User: What chemical problem does this site on a DUF4332 domain-containing protein from Cyanobacteriota pose for an antibody Fv?

Target: MHYKPTPHRTNQPQRKGSAPARLKSANWLLSQLPGLSEPDQAKLRSLNITTTHQLLKTAWTATAREALATQLNLHLQHVQKWVALADLARVPSVGCQYNGLLLHAGVATVERLAQLQAGQLHRQILKLQVTMMQRPDLCPNAGEIAHWIQQAKLLVVYERQP

Starting Fv: VH: EVQLVESGGGLVQPGGSLRLSCAASGYTISEYGMNWVRQAPGKGLEWVGMILPSANYLRYNQKFKDRFTISVDKSKNTLYLQMNSLRAEDTAVYYCARESKRGYLAYLAYWGQGTLVTVSS VL: DIQMTQSPSSLSASVGDRVTITCRASKTIFFGLAWYQQKPGKAPKLLIYSISNLASGVPSRFSGSGSGTDFTLTISSLQPEDFATYYCQQGLLFPLTFGQGTKVEIK

The two are predicted to dock like this:
């Protein structure tokens, strides 16, 4: 399977309860990812990697991530984290707003997000937020999380089509 | 444009009370986490507490929980800090600050210019 | 409570120097780190959020890095307007806590 980039996040899903519409994968500047420093962005830029779609295209496989880390003299674990954040940000309702929260909750790929039950993920995130942040008002509600999962499912279905 | 303007600071005796105001403009105060942060002369920043008015959600630095009260008047778009039983160590510039809407973490994106509270005999 | 420890407490530097300030959290704070700049007589200004994201209008000579408990603010080429006090802050857990500050002075 292969990665198919889509336009910037101005596209929205069209209808609820109808047959699934094709969802555009969101694309972000690397400067918008949490935890990706400007010096590391400069290294990626030297290989013409400035967006999340370009990063994913270059480093989609484990072997490609290892190669990128070696080529730029980067720690592999940092590259793996950036790829996970870039992948999750493809879900328009997650974006760079919630990709870090999902990673903190142990969800590292759109494929994994697509497999989860909304209620279970919501309880896990609420527990994390209450235990660590004591800000339950900052927890995404169950409807938002269901929307993340539905959009993740649409992205997985699109990627499997010829 | 977002603006925050504190007022109500001044000289007060130990044991006294004072109410600080923070007038917000350019946005609706009830939609954002609003914070008070203080800075004693020559010292660093210390978080006092916050309110999210839309959820009636309040949190205080436990150091102040029995003496300071945070509230909002939505009709005036104004945040308040009521300070009671003031002590010399409460002498500081008091800032109000608004959180950003960037996800699940608390960052203070907008700050007022502060109001000085001096507690001395 | 999460303690934030900055190093150094002060430094002297010249225009054009590379300046590095470190911040250590007493517990893992994940992406919950921000940096603020404060000039004398002024309110703090948000520079960086989520470890590395530049706030609106902040020059690219500022960068943030780190993970877990260890974080760094770097100014790649110090400018005259950068002489100020810098604070780190964790935004993961209440109470919100700040480092004690690092004063950057003209040599």
């Amino acid at each position: 399977m292969h990665y198919k980039p889509t336009p910037h996040r101005t596209n929205q899903p069209q209808r609820k309860g109808s047959a699934p519409a094709r969802l555009k994968s969101a694309n972000w500047l690397l400067s918008q990812l949490p935890g990706l420093s400007e010096p590391d962005q400069a290294k990626l830029r030297s290989l013409n990697i400035t967006t999340t779609h370009q990063l994913l295209k270059t480093a989609w496989t484990a072997t490609a991530r290892e190669a990128l880390a070696t080529q730029l003299n980067l720690h592999l674990q940092h590259v793996q984290k950036w790829v996970a954040l870039a992948d999750l940000a493809r879900v328009p309702s997650v974006g760079c707003q919630y990709n870090g929260l999902l990673l903190h909750a142990g969800v590292a790929t759109v494929e994994r997000l697509a497999q989860l039950q909304a209620g279970q993920l919501h309880r896990q995130i609420l527990k994390l937020q209450v235990t660590m942040m004591q800000r339950p008002d900052l927890c995404p509600n169950a409807g938002e999380i269901a929307h993340w999962i539905q959009q993740a499912k649409l992205l997985v279905v699109y990627e499997r089509q010829p | 444009e977002v603006q925050l303007v504190e007022s109500g600071g001044g000289l007060v005796q130990p044991g006294g009370s004072l109410r600080l105001s923070c007038a917000a403009s350019g946005y609706t105060i009830s939609e954002y986490g609003m914070n008070w942060v203080r800075q004693a002369p020559g010292k660093g920043l210390e978080w006092v507490g916050m309110i999210l008015p839309s959820a009636n959600y309040l949190r205080y630095n436990q150091k102040f929980k029995d003496r300071f009260t945070i509230s909002v008047d939505k009709s005036k778009n104004t945040l308040y800090l009521q300070m009671n039983s003031l002590r010399a160590e409460d002498t500081a510039v008091y800032y109000c600050a608004r959180e950003s809407k960037r996800g699940y973490l608390a960052y203070l994106a907008y700050w007022g210019q502060g109001t000085l509270v001096t507690v001395s005999s | 409570d999460i303690q934030m420890t900055q190093s150094p407490s002060s430094l002297s530097a010249s225009v054009g120097d590379r300046v590095t300030i470190t911040c250590r959290a007493s517990k893992t704070i994940f992406f919950g780190l921000a940096w603020y700049q404060q000039k004398p007589g002024k309110a703090p200004k948000l520079l960086i959020y989520s470890i590395s994201n530049l706030a609106s209008g902040v020059p690219s000579r500022f960068s943030g890095s780190g993970s877990g408990t260890d974080f760094t603010l770097t100014i790649s080429s110090l400018q005259p307007e950068d002489f100020a006090t810098y604070y780190c802050q964790q935004g993961l857990l209440f109470p919100l806590t700040f480092g004690q500050g690092t004063k950057v002075e003209i040599k």

Model: The site mixes greasy side chains, charges and exposed backbone, so a binder must cover nonpolar surface without stranding polar groups. Helices present L101, M133 and acidic D137, while loops offer basic R135 and the main chain around G35.

Structures and outcomes here are all computed by a model, not measured. HC and LC mark the binder's heavy and light chains, unprefixed residues are the target's, and numbering runs sequentially along each chain. Each variant is compared with the template, the best design so far.

User: HC Y104 in CDR-H3 lies against G100, L101 and M133, and LC N53 in CDR-L2 hydrogen-bonds to the backbone of S31 and L33. What does HC Y104T + LC N53V do?

Model: It ranks far lower, with no reliable binding pose. Threonine is much shorter than tyrosine and valine's side chain cannot hydrogen-bond, so either could be responsible.

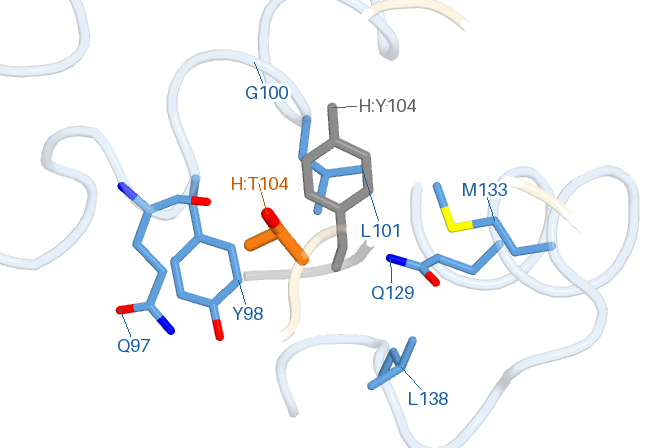
HC Y104T near G100, L101 and M133, with the old side chain gray, the new one orange and target residues blue. Only one of the repeated predictions is pictured each time, with dashes for its possible hydrogen bonds; only those that persist from model to model count as bonds in the text.

User: HC Y57 in CDR-H2 bonds to the Q134 backbone and rests on R135, P136 and D137. LC S52 bonds to the backbone of G35 and L36. How does HC Y57W + LC S52V fare?

Model: This variant also falls far below the template, and its placement is uncertain. Both substitutions remove a hydroxyl and add bulk, which may disrupt those backbone bonds.

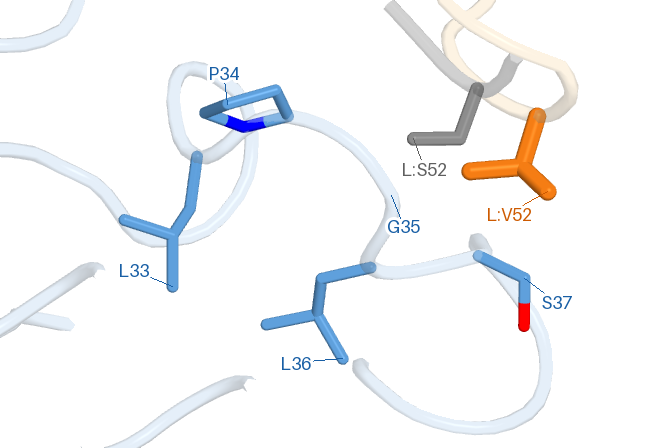
LC S52V beside P34, G35 and L36.

User: And HC Y104T's nonpolar counterpart in HC Y104V + LC S52T, replacing the ring on L101 and the serine on G35?

Model: Again far lower, with no trustworthy pose. Threonine keeps the hydroxyl but branches like valine, so it might crowd the target loop. Losing the HC Y104 ring could equally explain the result.

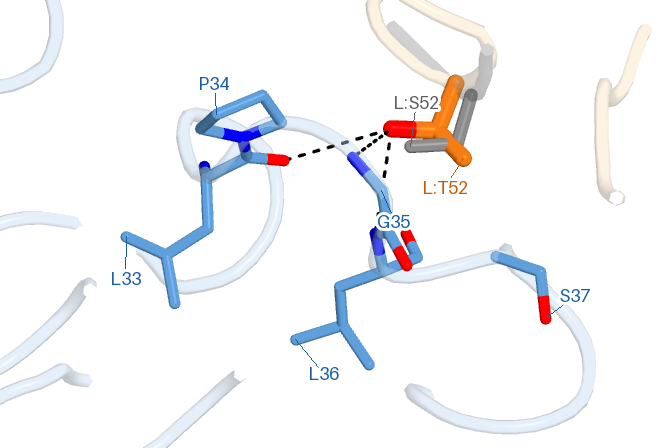
LC S52T beside G35, L36 and S37.

User: LC F94 in CDR-L3 leans on Q134 and R135. What about LC F94L?

Model: It ranks higher and becomes the template. Leucine keeps the contact with R135 but not Q134. A smaller hydrophobic group may fit more easily here, though the contacts don't explain the gain.

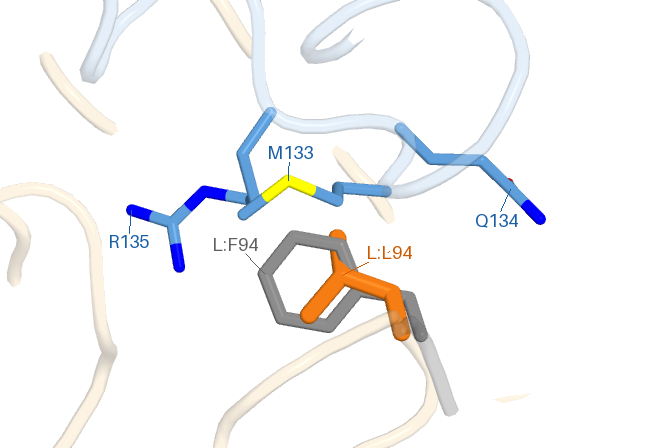
LC F94L next to Q134 and R135.

User: HC A55 only grazes D137, and HC Y104 now covers G100 and L101. What comes of HC A55M + HC Y104L?

Model: The variant ranks far lower and has no dependable pose. Leucine is hydrophobic but lacks tyrosine's flat face and hydroxyl, while methionine may be too bulky beside D137. Their effects can't be separated.

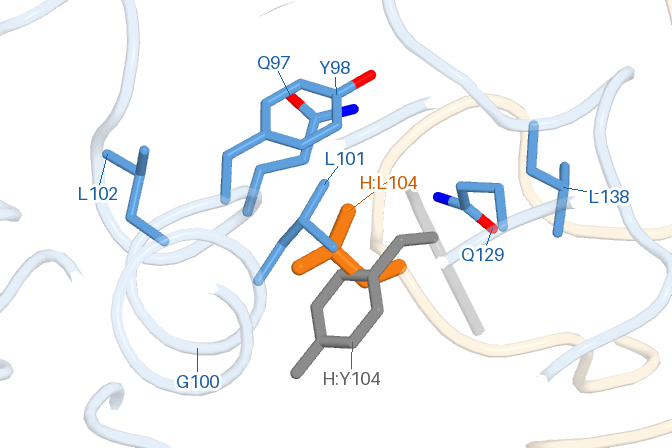
HC Y104L near Y98, G100 and L101.

User: HC R102 just brushes Q97, two positions from the tyrosine on G100 and L101. How about HC R102G + HC Y104P?

Model: It lands far below the template, with the complex left uncertain. Glycine loosens a backbone and proline restricts it, so together they may reshape CDR-H3, besides removing the ring.

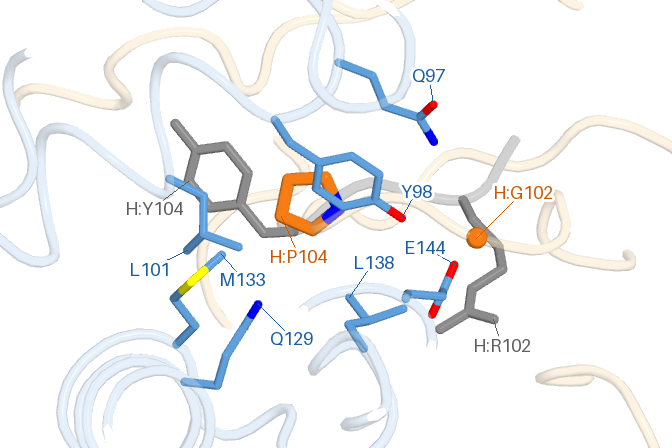
HC R102G + HC Y104P near Q97, Y98 and L101.

User: HC L52 sits against D137. What happens with HC L52N + HC Y104M, which also replaces the ring over G100 and L101?

Model: This ranks far lower. HC N52 hydrogen-bonds to D137, HC A55 settles against that residue, and HC M104 reaches G100, L101, H104 and M133. These contacts look reasonable and don't account for the drop, although a flexible methionine may be a poor stand-in for a rigid ring.

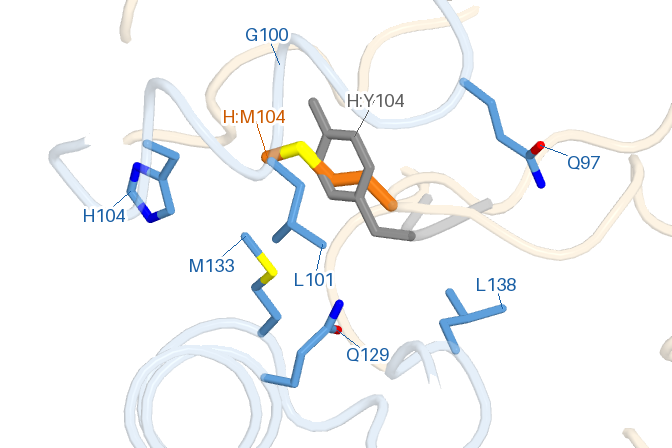
HC Y104M among G100, L101, H104 and M133.

User: LC I51 in CDR-L2 rests on G35. What does LC I51D do?

Model: It ranks far lower. The aspartate hardly reaches G35. The likely cost is trading a nonpolar contact for a charge that glycine cannot pair with.

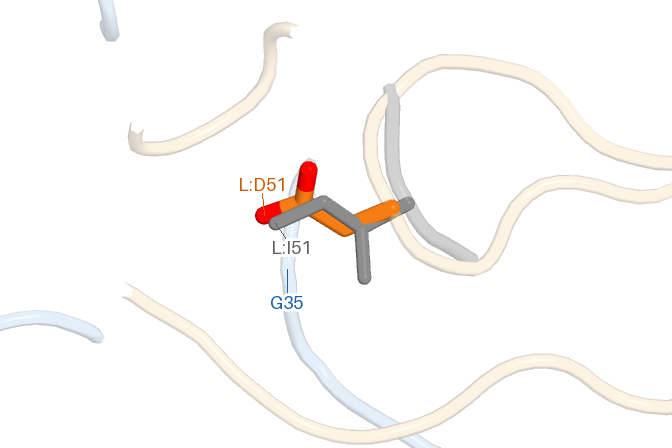
LC I51D beside G35.

User: LC F31 in CDR-L1 spans P34, G35, K81, L85 and G100, and HC L52 touches D137. What about HC L52N + LC F31L?

Model: The pair ranks far higher and is the new template. HC N52 both packs against and hydrogen-bonds to D137, HC A55 moves onto it too, and LC L31 keeps only P34. An amide plausibly suits a carboxylate better than leucine does, and the phenylalanine may have been crowded. Neither is tested alone, but the result suggests that HC Y104M caused the earlier drop with HC L52N.

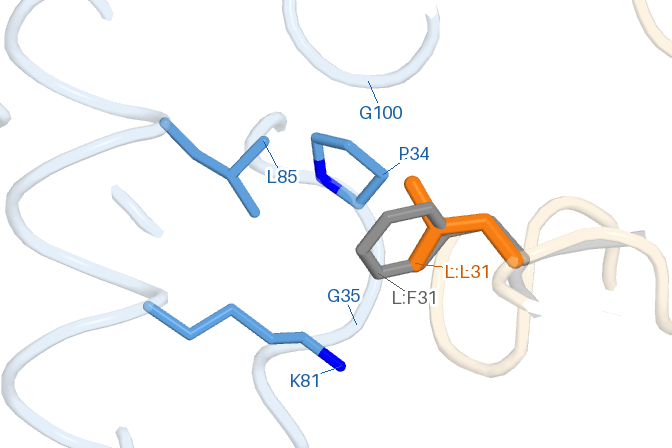
LC F31L with P34, G35, K81, L85 and G100.

User: In this template HC Y104 contacts G100, L101 and M133. How does HC Y104R alone fare?

Model: Far lower. Arginine bonds to the C96 backbone instead of covering that patch. Other CDR-H3 residues pick up contacts, while HC M50 leaves R135 and backbone bonds to Q32 and Q134 disappear. This isolates the position, and with the other replacements it suggests that the patch favors tyrosine's broad, uncharged ring.

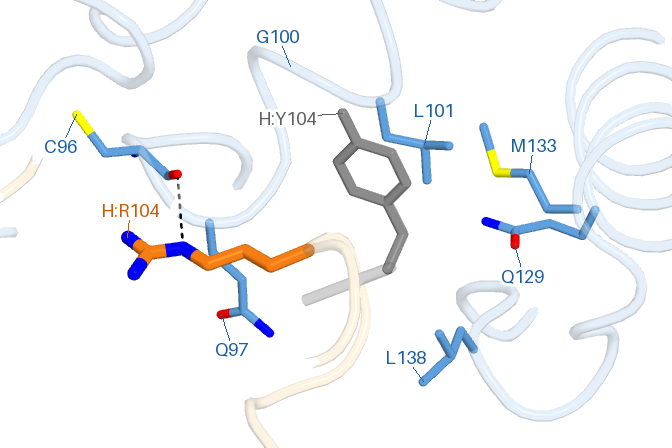
HC Y104R near C96, G100, L101 and M133.

User: HC R102 now lies along Q97 and Y98, with a backbone bond to Q97 and a salt bridge to E144. LC N53 bonds to the backbone from S31 to L33. What of HC R102Y + LC N53Y?

Model: It ranks lower. HC Y102 touches C96 and Q97 without the salt bridge. LC Y53 keeps a bond to Q32 and leans on Q32 and P34, but LC S50 loses its backbone bond with G35 and LC S52 stops packing there. The larger rings may nudge the loops out of register despite some new contacts elsewhere.

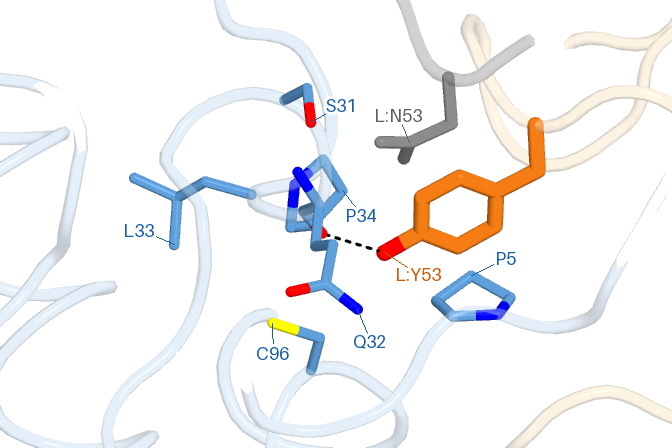
LC N53Y beside S31, Q32, L33 and P34.

User: LC L93 touches M133. What does HC R102G + LC L93S give, changing it along with the arginine on Q97, Y98 and E144?

Model: It ranks higher, and both substitutions enter the template. HC G102 scarcely meets Q97, LC S93 still touches M133, and LC L92 gains contact with H104. The salt bridge is evidently dispensable in this combination. Smaller side chains may let neighboring residues settle, but neither substitution can take the credit alone.

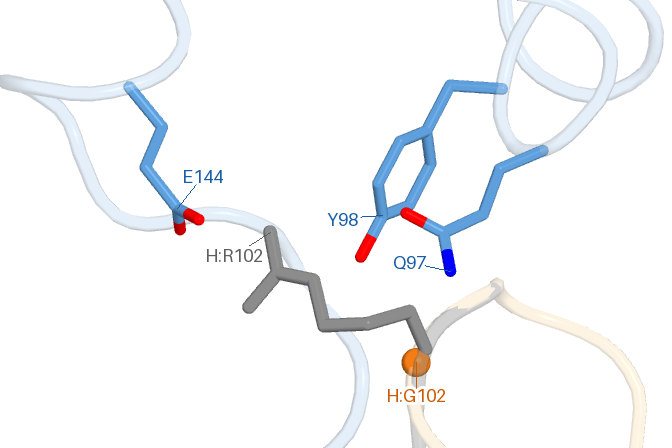
HC R102G near Q97, Y98 and E144.

User: HC Y57 bonds to the Q134 backbone and covers P136 and D137, while LC S93 meets M133. What about HC Y57E + LC S93Q?

Model: This variant ranks lower. HC E57 still touches P136 and D137, but loses the bond and brings its negative charge close to D137, a probable repulsion. LC Q93 bonds to the M132 backbone, yet LC L94 loses its backbone bond with M133, and HC Y104 loses contact with Y98 and a bond to L101.

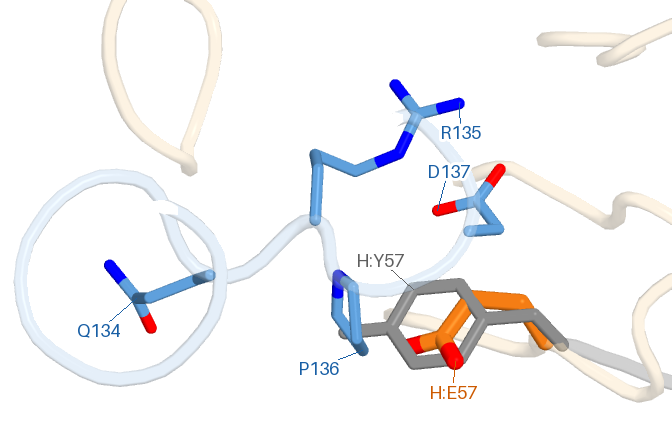
HC Y57E beside Q134, P136 and D137.

User: HC N52 hydrogen-bonds to D137, and LC N53 to the Q32 backbone. How does HC N52D + LC N53D do?

Model: It ranks far lower. HC D52 sets like charges together at D137, LC D53 only skims S31 through P34, and LC L92 leaves H104. Aspartate has asparagine's shape but no side-chain NH to donate, which probably matters at both sites.

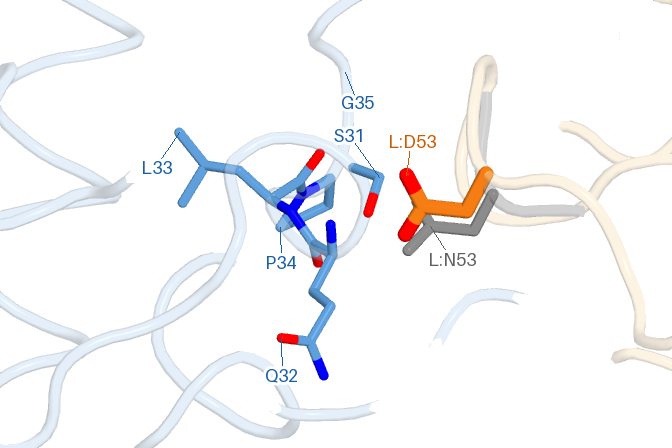
LC N53D beside S31, Q32, L33 and P34.

User: Which design is best overall?

Model: The template carrying HC L52N + HC R102G + LC F31L + LC L93S + LC F94L. It ranks far higher than the start and its interface is predicted with confidence, though real binding remains unknown.

Final Fv: VH: EVQLVESGGGLVQPGGSLRLSCAASGYTISEYGMNWVRQAPGKGLEWVGMINPSANYLRYNQKFKDRFTISVDKSKNTLYLQMNSLRAEDTAVYYCARESKGGYLAYLAYWGQGTLVTVSS VL: DIQMTQSPSSLSASVGDRVTITCRASKTIFLGLAWYQQKPGKAPKLLIYSISNLASGVPSRFSGSGSGTDFTLTISSLQPEDFATYYCQQGLSLPLTFGQGTKVEIK

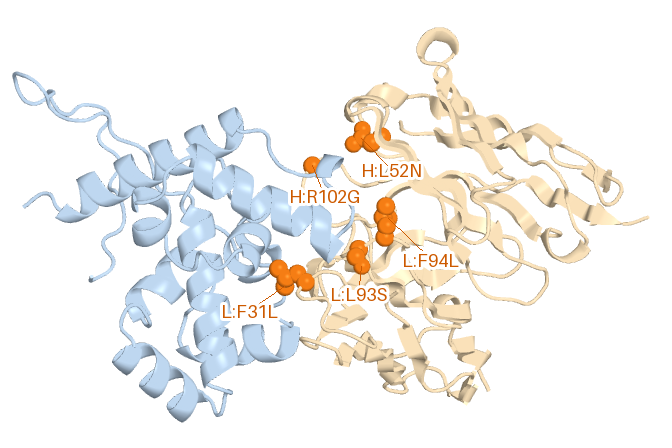
The final complex, with the target pale blue, the binder pale orange and the side chains that differ from the start as orange spheres.

User: So what does this target want from a binder?

Model: The predictions favor tyrosine at HC 104, covering Y98, G100, L101 and M133. Every variant replacing it ranks far lower, though only arginine is tried alone.

Around D137 they favor neutral hydrogen-bond donors, with HC N52 bonding to the carboxylate and HC Y57 to the nearby Q134 backbone. HC E99, never varied, pairs with R135. Along the target's Q32 to L36 stretch, the favored arrangement is compact polar LC S50, LC S52 and LC N53 bonding to backbone, with nonpolar LC I51 on G35.

Smaller residues suit the remaining positions: leucine at LC 94 and, as parts of pairs, leucine at LC 31, serine at LC 93 and glycine at HC 102. The predictions argue against acids near D137 or at LC 51 and, less directly, against branching at LC 52 or losing the amide at LC 53.